# Fitting a minibinder to a DUF2867 domain

Picture an arginine on a helix, next to a tyrosine, with a run of strands stretching away from them. This is our site on a DUF2867 domain-containing protein from Belliella. Everything we say about binding here comes from computed structures and outcomes, with nothing measured.

Here is the target: MENLNSYEYTLIEIWEADVSGREDSVWKKIEAIGGEQGWYYGTILWKTRGAVDKLLGGIGYRKGRPFRELRNGDQVDFWRVVGVDKSRKYLKLQAEMKLPGKVWITYEIKANRFFQKIEFIPKGAFGRVYWYLVKPLHYFIFTQMFRAIVK

And here is our 81-residue starting binder: GELRIDPLSYPENLPVELLMDRILELVRRGEVEEAREEIRRFRERFRRFMERYYGRLSEIRREVAEQKRREFERFVRRLLG

Folding the sequences together gives this model.
């Protein structure tokens, strides 16, 4: 029997909206995310998170992205592109900030529906406590981002 | 506690990690038969949930429900396999 001290699970938040007739304009906002454009909401909160990250030994807030189309491995601020497919309108980013776990954002348009998904895999009990403590503010911020993107 | 599944609770909000914690604790205490019973109960409740709500869920939420099931089954295999 293997070690019973830990297991892996994914905590998830999802936003979705009908974007019929607006698919290309919404996708253009996703393709342009980060860098000078920003994240459509919460710039001061991202800067605050970066300051906290730096205090914890992380890289802090890092602004910047390629001026070209995104490719796997590109950096978008403190996120890394780990999946992109323009024909499917799909973008997946992984956070590179110091976190007690792993975080991904996935953006996707399937048919006429736009999705923003957050996935978090906590590291140990501390990672779980961290998530539940930040969850209300985290959920609010990403809700406002989502609304700004789909407008 | 028992998992709550209702039409207003989307699959991303299912507290499967709390059930995993309970099962792991049961096994650590040597209560393997109670752990197996909790596993059986989850499998049955999940099956009924999907039968009732599959057509009412968006595609992304169906995928999340299936992801949570796969994570639970992987946990069971590692724990009892």

The arginine is the target's Arg128. The binder's first helix faces it and the target's Leu4, Tyr7, Tyr9 and Tyr132, while its third helix crosses the strands carrying Ile12, Ile14 and Phe115. A script chooses the mutations, all in the binder, and each trial is built on and compared with the running best.

## Trial 1: E59H + I60M

E59H + I60M is computed to be favorable. On the third helix, Glu59 forms a salt bridge with target Lys110; histidine gives that up but hydrogen-bonds to Glu108 and rests against Lys110 and Phe115. Met60 keeps isoleucine's contacts with target Ile14 and Phe115 and also reaches Lys117. Broader coverage of the strands may explain the gain, and we carry both mutations forward.

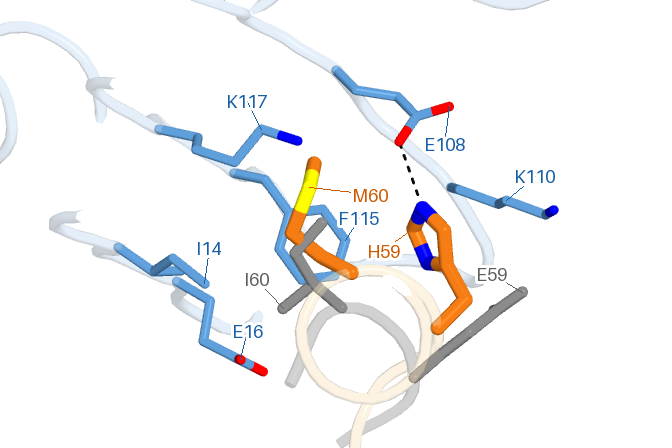
E59H + I60M near target Ile14, Glu108, Lys110, Phe115 and Lys117, with old side chains gray, new ones orange and target residues blue. These views use one predicted model apiece and draw its polar contacts as dashes; the description keeps to bonds found in a majority of the models.

## Trial 2: M20Q + L24Y

We expect M20Q + L24Y to hurt badly, and no reliable pose emerges. In the running best, first-helix Met20 lies against target Tyr7 and Tyr9, and Leu24 against Leu4. A polar amide and a bulky ring may fit this greasy patch poorly.

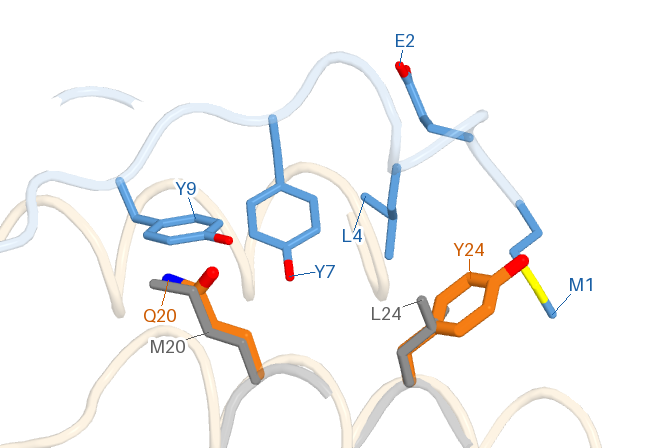
M20Q + L24Y, overlaid on the earlier pose, near target Leu4, Tyr7 and Tyr9.

## Trial 3: M60K + V64I

M60K + V64I is computed to be strongly unfavorable, again without a dependable pose. Lysine would put a positive charge where Met60 meets target Ile14, Phe115 and Lys117, and isoleucine might crowd Val64's spot on Ile12 and Ile14.

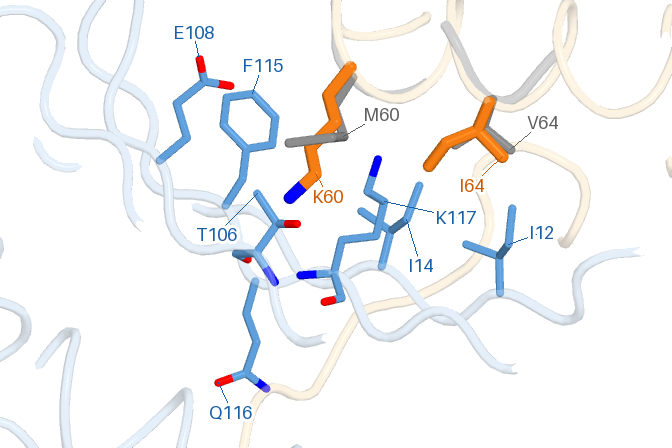
M60K + V64I, overlaid on the earlier pose, near target Ile12, Ile14, Phe115 and Lys117.

## Trial 4: E17D + R28S

E17D + R28S is expected to help. The shorter Asp17 keeps glutamate's packing on target Tyr9 and Leu11 and its hydrogen bond to Tyr132, while adding packing on Tyr132 and Arg128 and a salt bridge to the latter. Arg28 only grazes target Met1, and serine makes no lasting contact. Aspartate is the likelier cause, though not tested alone. Both join the running best.

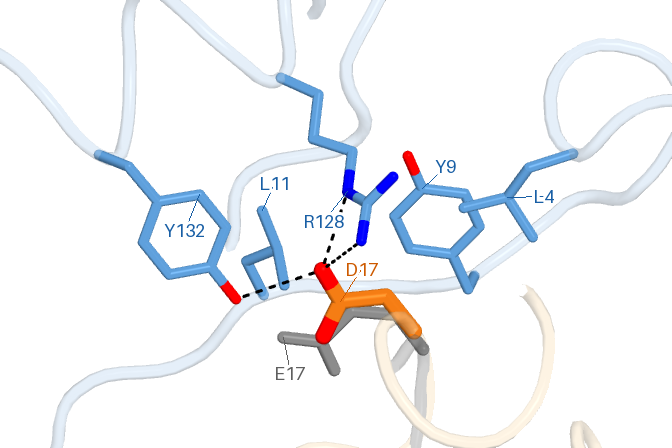
E17D among target Tyr9, Leu11, Arg128 and Tyr132.

## Trial 5: M60L + L79Y

This pair, M60L + L79Y, is expected to hurt substantially. Leu60 keeps methionine's partners, and Tyr79 hydrogen-bonds to target Ser6 where leucine only brushes Tyr7. Contacts shuffle elsewhere, with binder Asp17 leaving Leu11 and Met20 moving from Leu4 to Tyr7, but they offer no clear explanation.

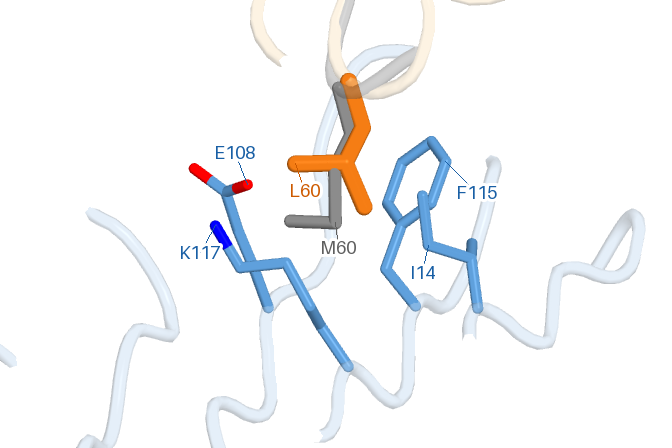
M60L beside target Ile14, Phe115 and Lys117.

## Trial 6: D17E + H59E

Restoring the starting glutamates with D17E + H59E is computed to be unfavorable. Glu17 loses target Arg128. Glu59 regains its salt bridge to Lys110 but gives up Glu108 and Phe115. That fits our earlier reading without separating the two positions.

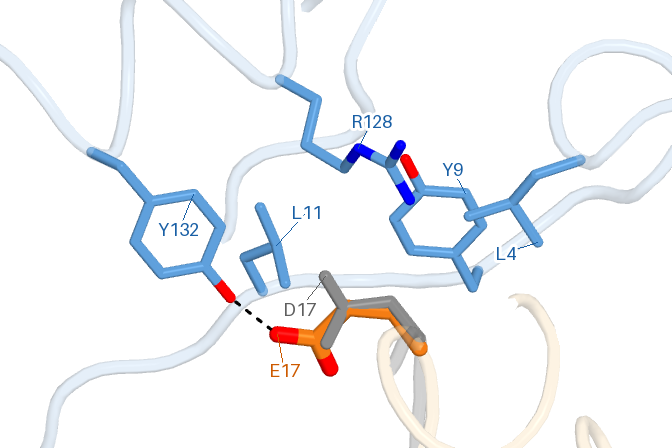
D17E near target Tyr9, Leu11, Arg128 and Tyr132.

## Trial 7: E2Y + R61Y

E2Y + R61Y comes out as strongly unfavorable in the computation. Tyr2 finds target Ala17, Phe146 and Arg147, where the loop's glutamate makes little contact. Tyr61 still lies on Ile14 and Glu16, but cannot replace arginine's salt bridge to Glu16. Binder Glu12 also leaves the strands, and these losses may outweigh the new packing.

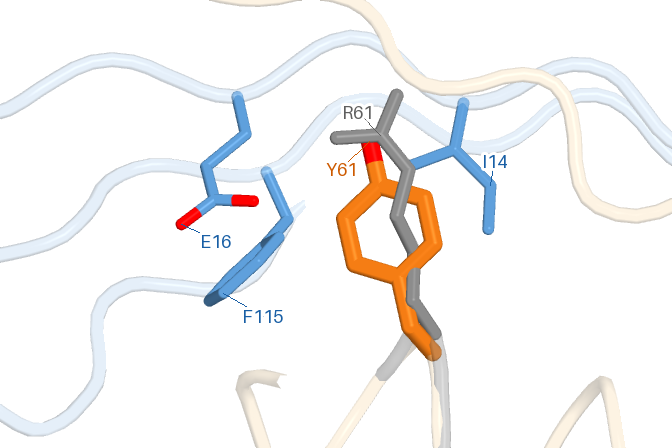
R61Y beside target Ile14 and Glu16.

## Trial 8: E12K + R61I

We expect a large setback from E12K + R61I. The loop's Glu12 rests on target Ile12 and Ile14, whereas lysine finds no stable partner. Ile61 keeps Ile14 but loses Glu16, and binder Asp17 stops packing on Arg128. Hydrophobic contact alone seems a poor substitute for Arg61's charge.

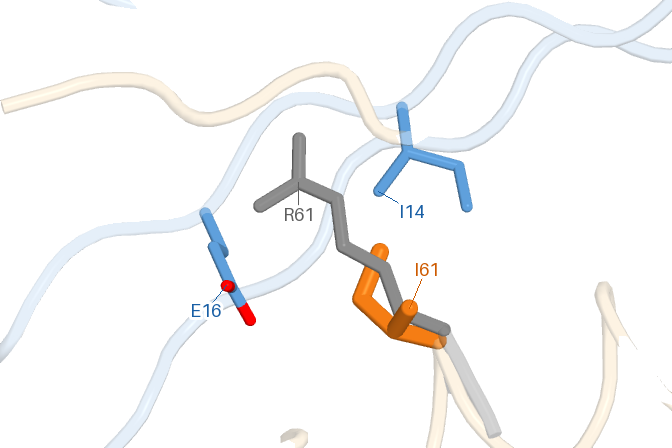
R61I beside target Ile14 and Glu16.

## Trial 9: E2R + S58R

E2R + S58R is computed to be highly unfavorable, leaving the pose uncertain. Binder Glu2 only skims target Glu16 and Arg113, but Ser58, in the loop before the third helix, hydrogen-bonds to Glu16 and touches Phe115. Arginine may be too large there.

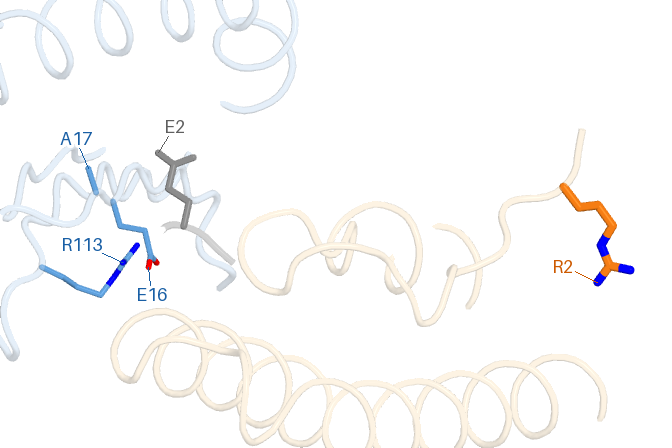
E2R, overlaid on the earlier pose, near target Glu16, Ala17 and Arg113.

## Trial 10: M60I + Q67K

M60I + Q67K is computed to be about neutral. Ile60 keeps methionine's partners. Lys67 trades glutamine's hydrogen bond to target Thr10 for packing there and a salt bridge to Glu119. Both may be tolerated, or their effects may cancel; the running best stays as it is.

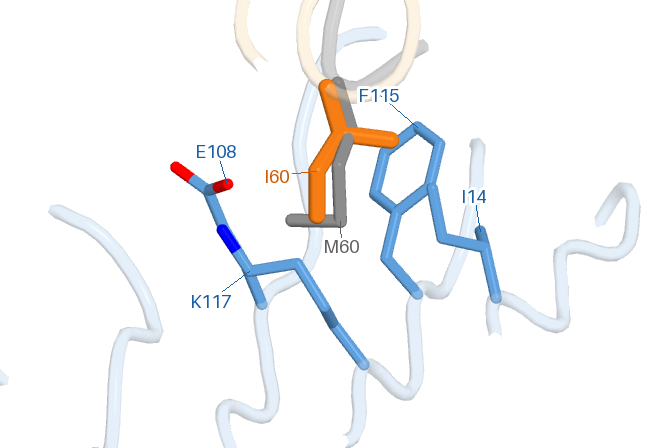
M60I beside target Ile14, Phe115 and Lys117.

## Trial 11: D17N + D21E

D17N + D21E is expected to hurt greatly. Binder Asp17 and Asp21 both pair with target Arg128, and neither replacement does. Neutral Asn17 also leaves Tyr132 and bonds to the Thr10 backbone, while Glu21 turns toward Leu4 and Tyr9. Losing the arginine is a plausible cause.

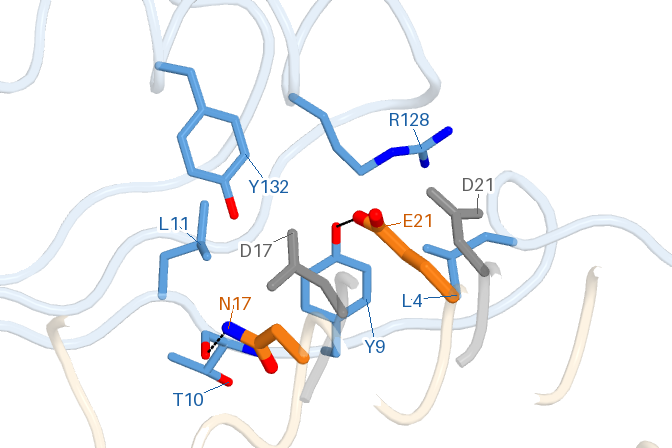
D17N + D21E near target Leu4, Tyr9, Thr10, Arg128 and Tyr132.

## Trial 12: E12D + M20N

With E12D + M20N, the computed effect is strongly unfavorable. Asp12 loses target Ile14 and scarcely reaches Ile12. Asn20 touches Tyr7 in place of methionine's Leu4 and Tyr9. Both shorter side chains probably cover less nonpolar surface.

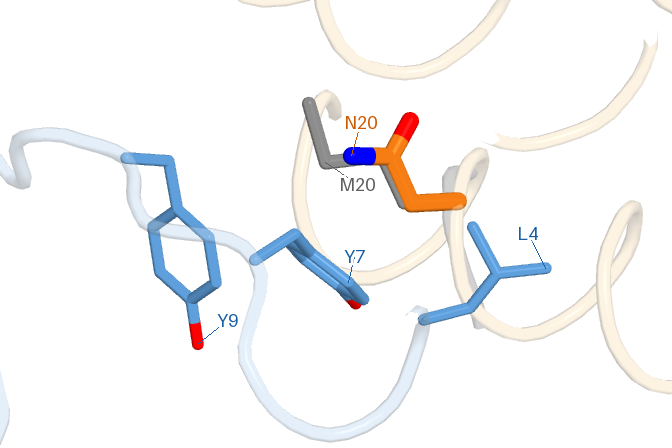
M20N near target Leu4, Tyr7 and Tyr9.

## Trial 13: E12L + D21E

E12L + D21E is expected to hurt. This time Glu21 preserves the salt bridge to target Arg128, but Leu12 fails to hold glutamate's place on Ile12 and Ile14. Suspicion falls on position 12, where being hydrophobic is apparently not enough.

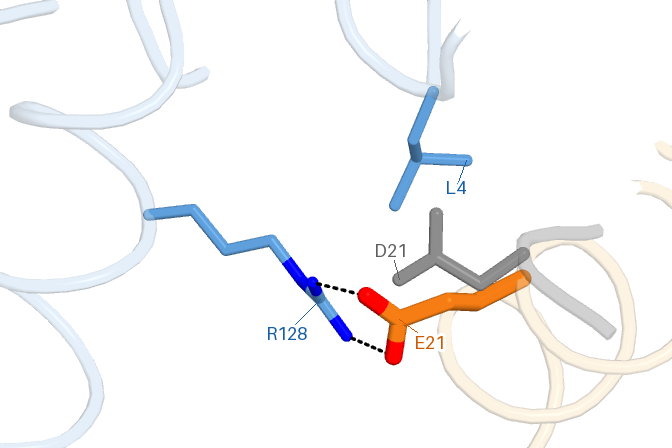
D21E near target Leu4 and Arg128.

## Trial 14: D17V + H59F

The computation makes D17V + H59F very unfavorable. Val17 retains target Tyr9 and Leu11 but loses Arg128 and Tyr132. Phe59 retains Lys110 and Phe115 but cannot hydrogen-bond to Glu108. Both positions seem to need their polar groups, though either could dominate.

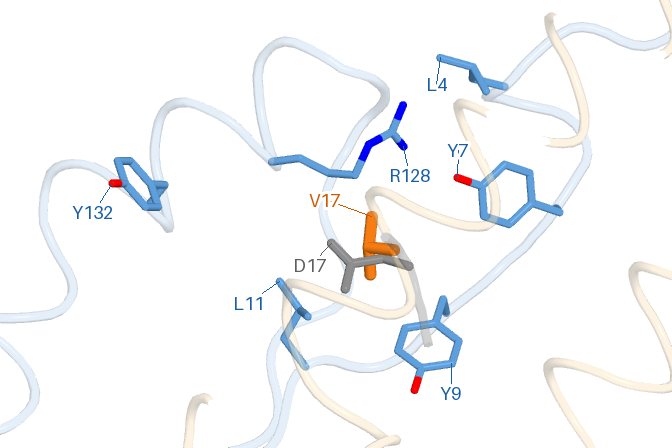
D17V among target Tyr9, Leu11, Arg128 and Tyr132.

## Trial 15: D21N + Q67E

We expect D21N + Q67E to hurt. Asn21 gives up the salt bridge to target Arg128 and just grazes Leu4. Glu67 loses glutamine's bond to Thr10 and brings a negative charge close to Glu119. Lost attraction and added repulsion could both contribute.

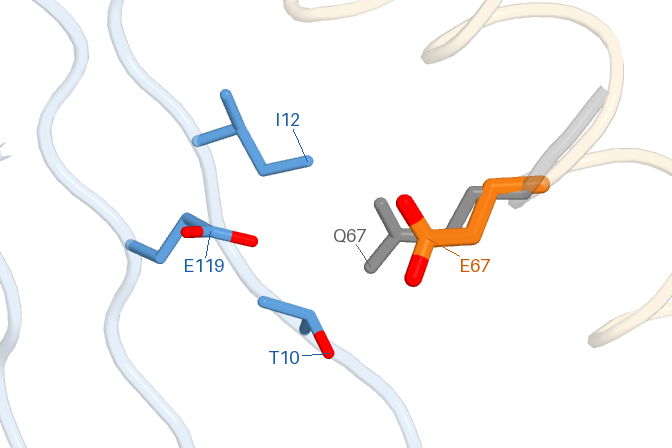
Q67E near target Thr10, Ile12 and Glu119.

## Trial 16: L24M + R78F

L24M + R78F is computed to be unfavorable. Leu24 spans target Glu2, Asn3, Leu4 and Tyr7; methionine keeps only Leu4. Arg78, late in the third helix, bonds to the Ser6 backbone and lies on Tyr7, and phenylalanine does neither. The hold on the target's N-terminal stretch appears to loosen.

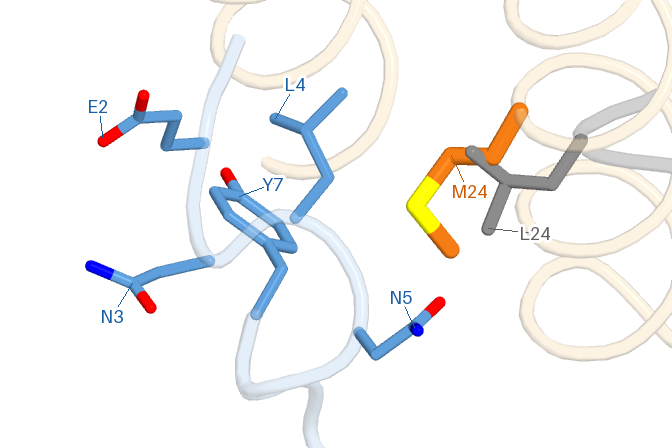
L24M near target Glu2, Asn3, Leu4 and Tyr7.

## Trial 17: D21I + R61N

D21I + R61N is expected to hurt severely, and the binder adopts a different pose. Ile21 touches target Arg128 without pairing with its charge, and Asn61 hardly reaches Ile14 or Glu16. Removing salt bridges from both helices may be what lets the binder move.

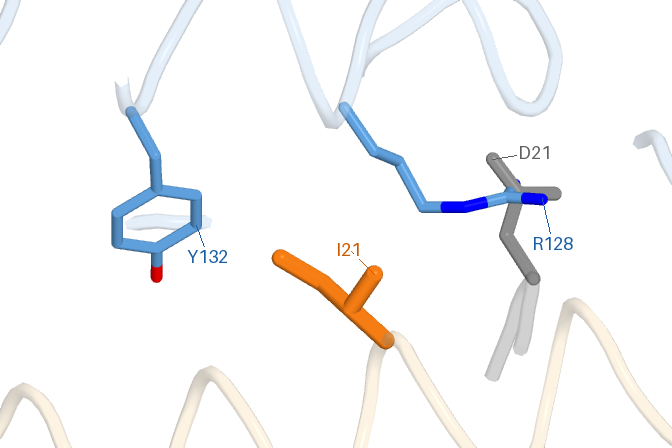
D21I near target Arg128 and Tyr132, with the old binder overlaid on the new pose.

## What this target wants

The overall best comes from trial 4 and carries E17D + R28S + E59H + I60M. It is computed to be far more favorable than the start, with a confidently predicted interface.

Here is its sequence: GELRIDPLSYPENLPVDLLMDRILELVSRGEVEEAREEIRRFRERFRRFMERYYGRLSHMRREVAEQKRREFERFVRRLLG

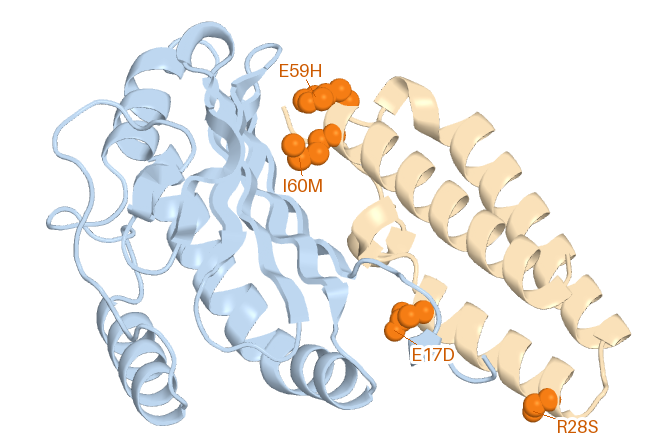
The whole final complex, with the target pale blue, the binder pale orange and side chains that differ from the start as orange spheres.

Mutations come in pairs, so each position's role remains an inference. On the binder's first helix, the predictions favor aspartate at 17, reaching target Arg128 and Tyr132, and a second acid at 21. Beside them, Met20 and Leu24 cover the patch of target Leu4, Tyr7 and Tyr9.

Across the target's strands, they favor binder Glu12 and Val64 on Ile12 and Ile14, a small Ser58 and a positive Arg61 at Glu16, and His59 combining packing with a hydrogen bond to Glu108. Position 60 suits methionine or perhaps isoleucine, though the leucine variant fares poorly. Position 67 takes glutamine or perhaps lysine. Binder Glu71, Phe75 and Arg78 complete the interface along target Ser6 to Thr10, with the first two never varied.

The predictions argue against removing the charges that face target Arg128 and Glu16, placing an acid near Glu119, or putting polar side chains at binder positions 20 and 60. They favor nonpolar packing joined to charges and hydrogen bonds of the right reach.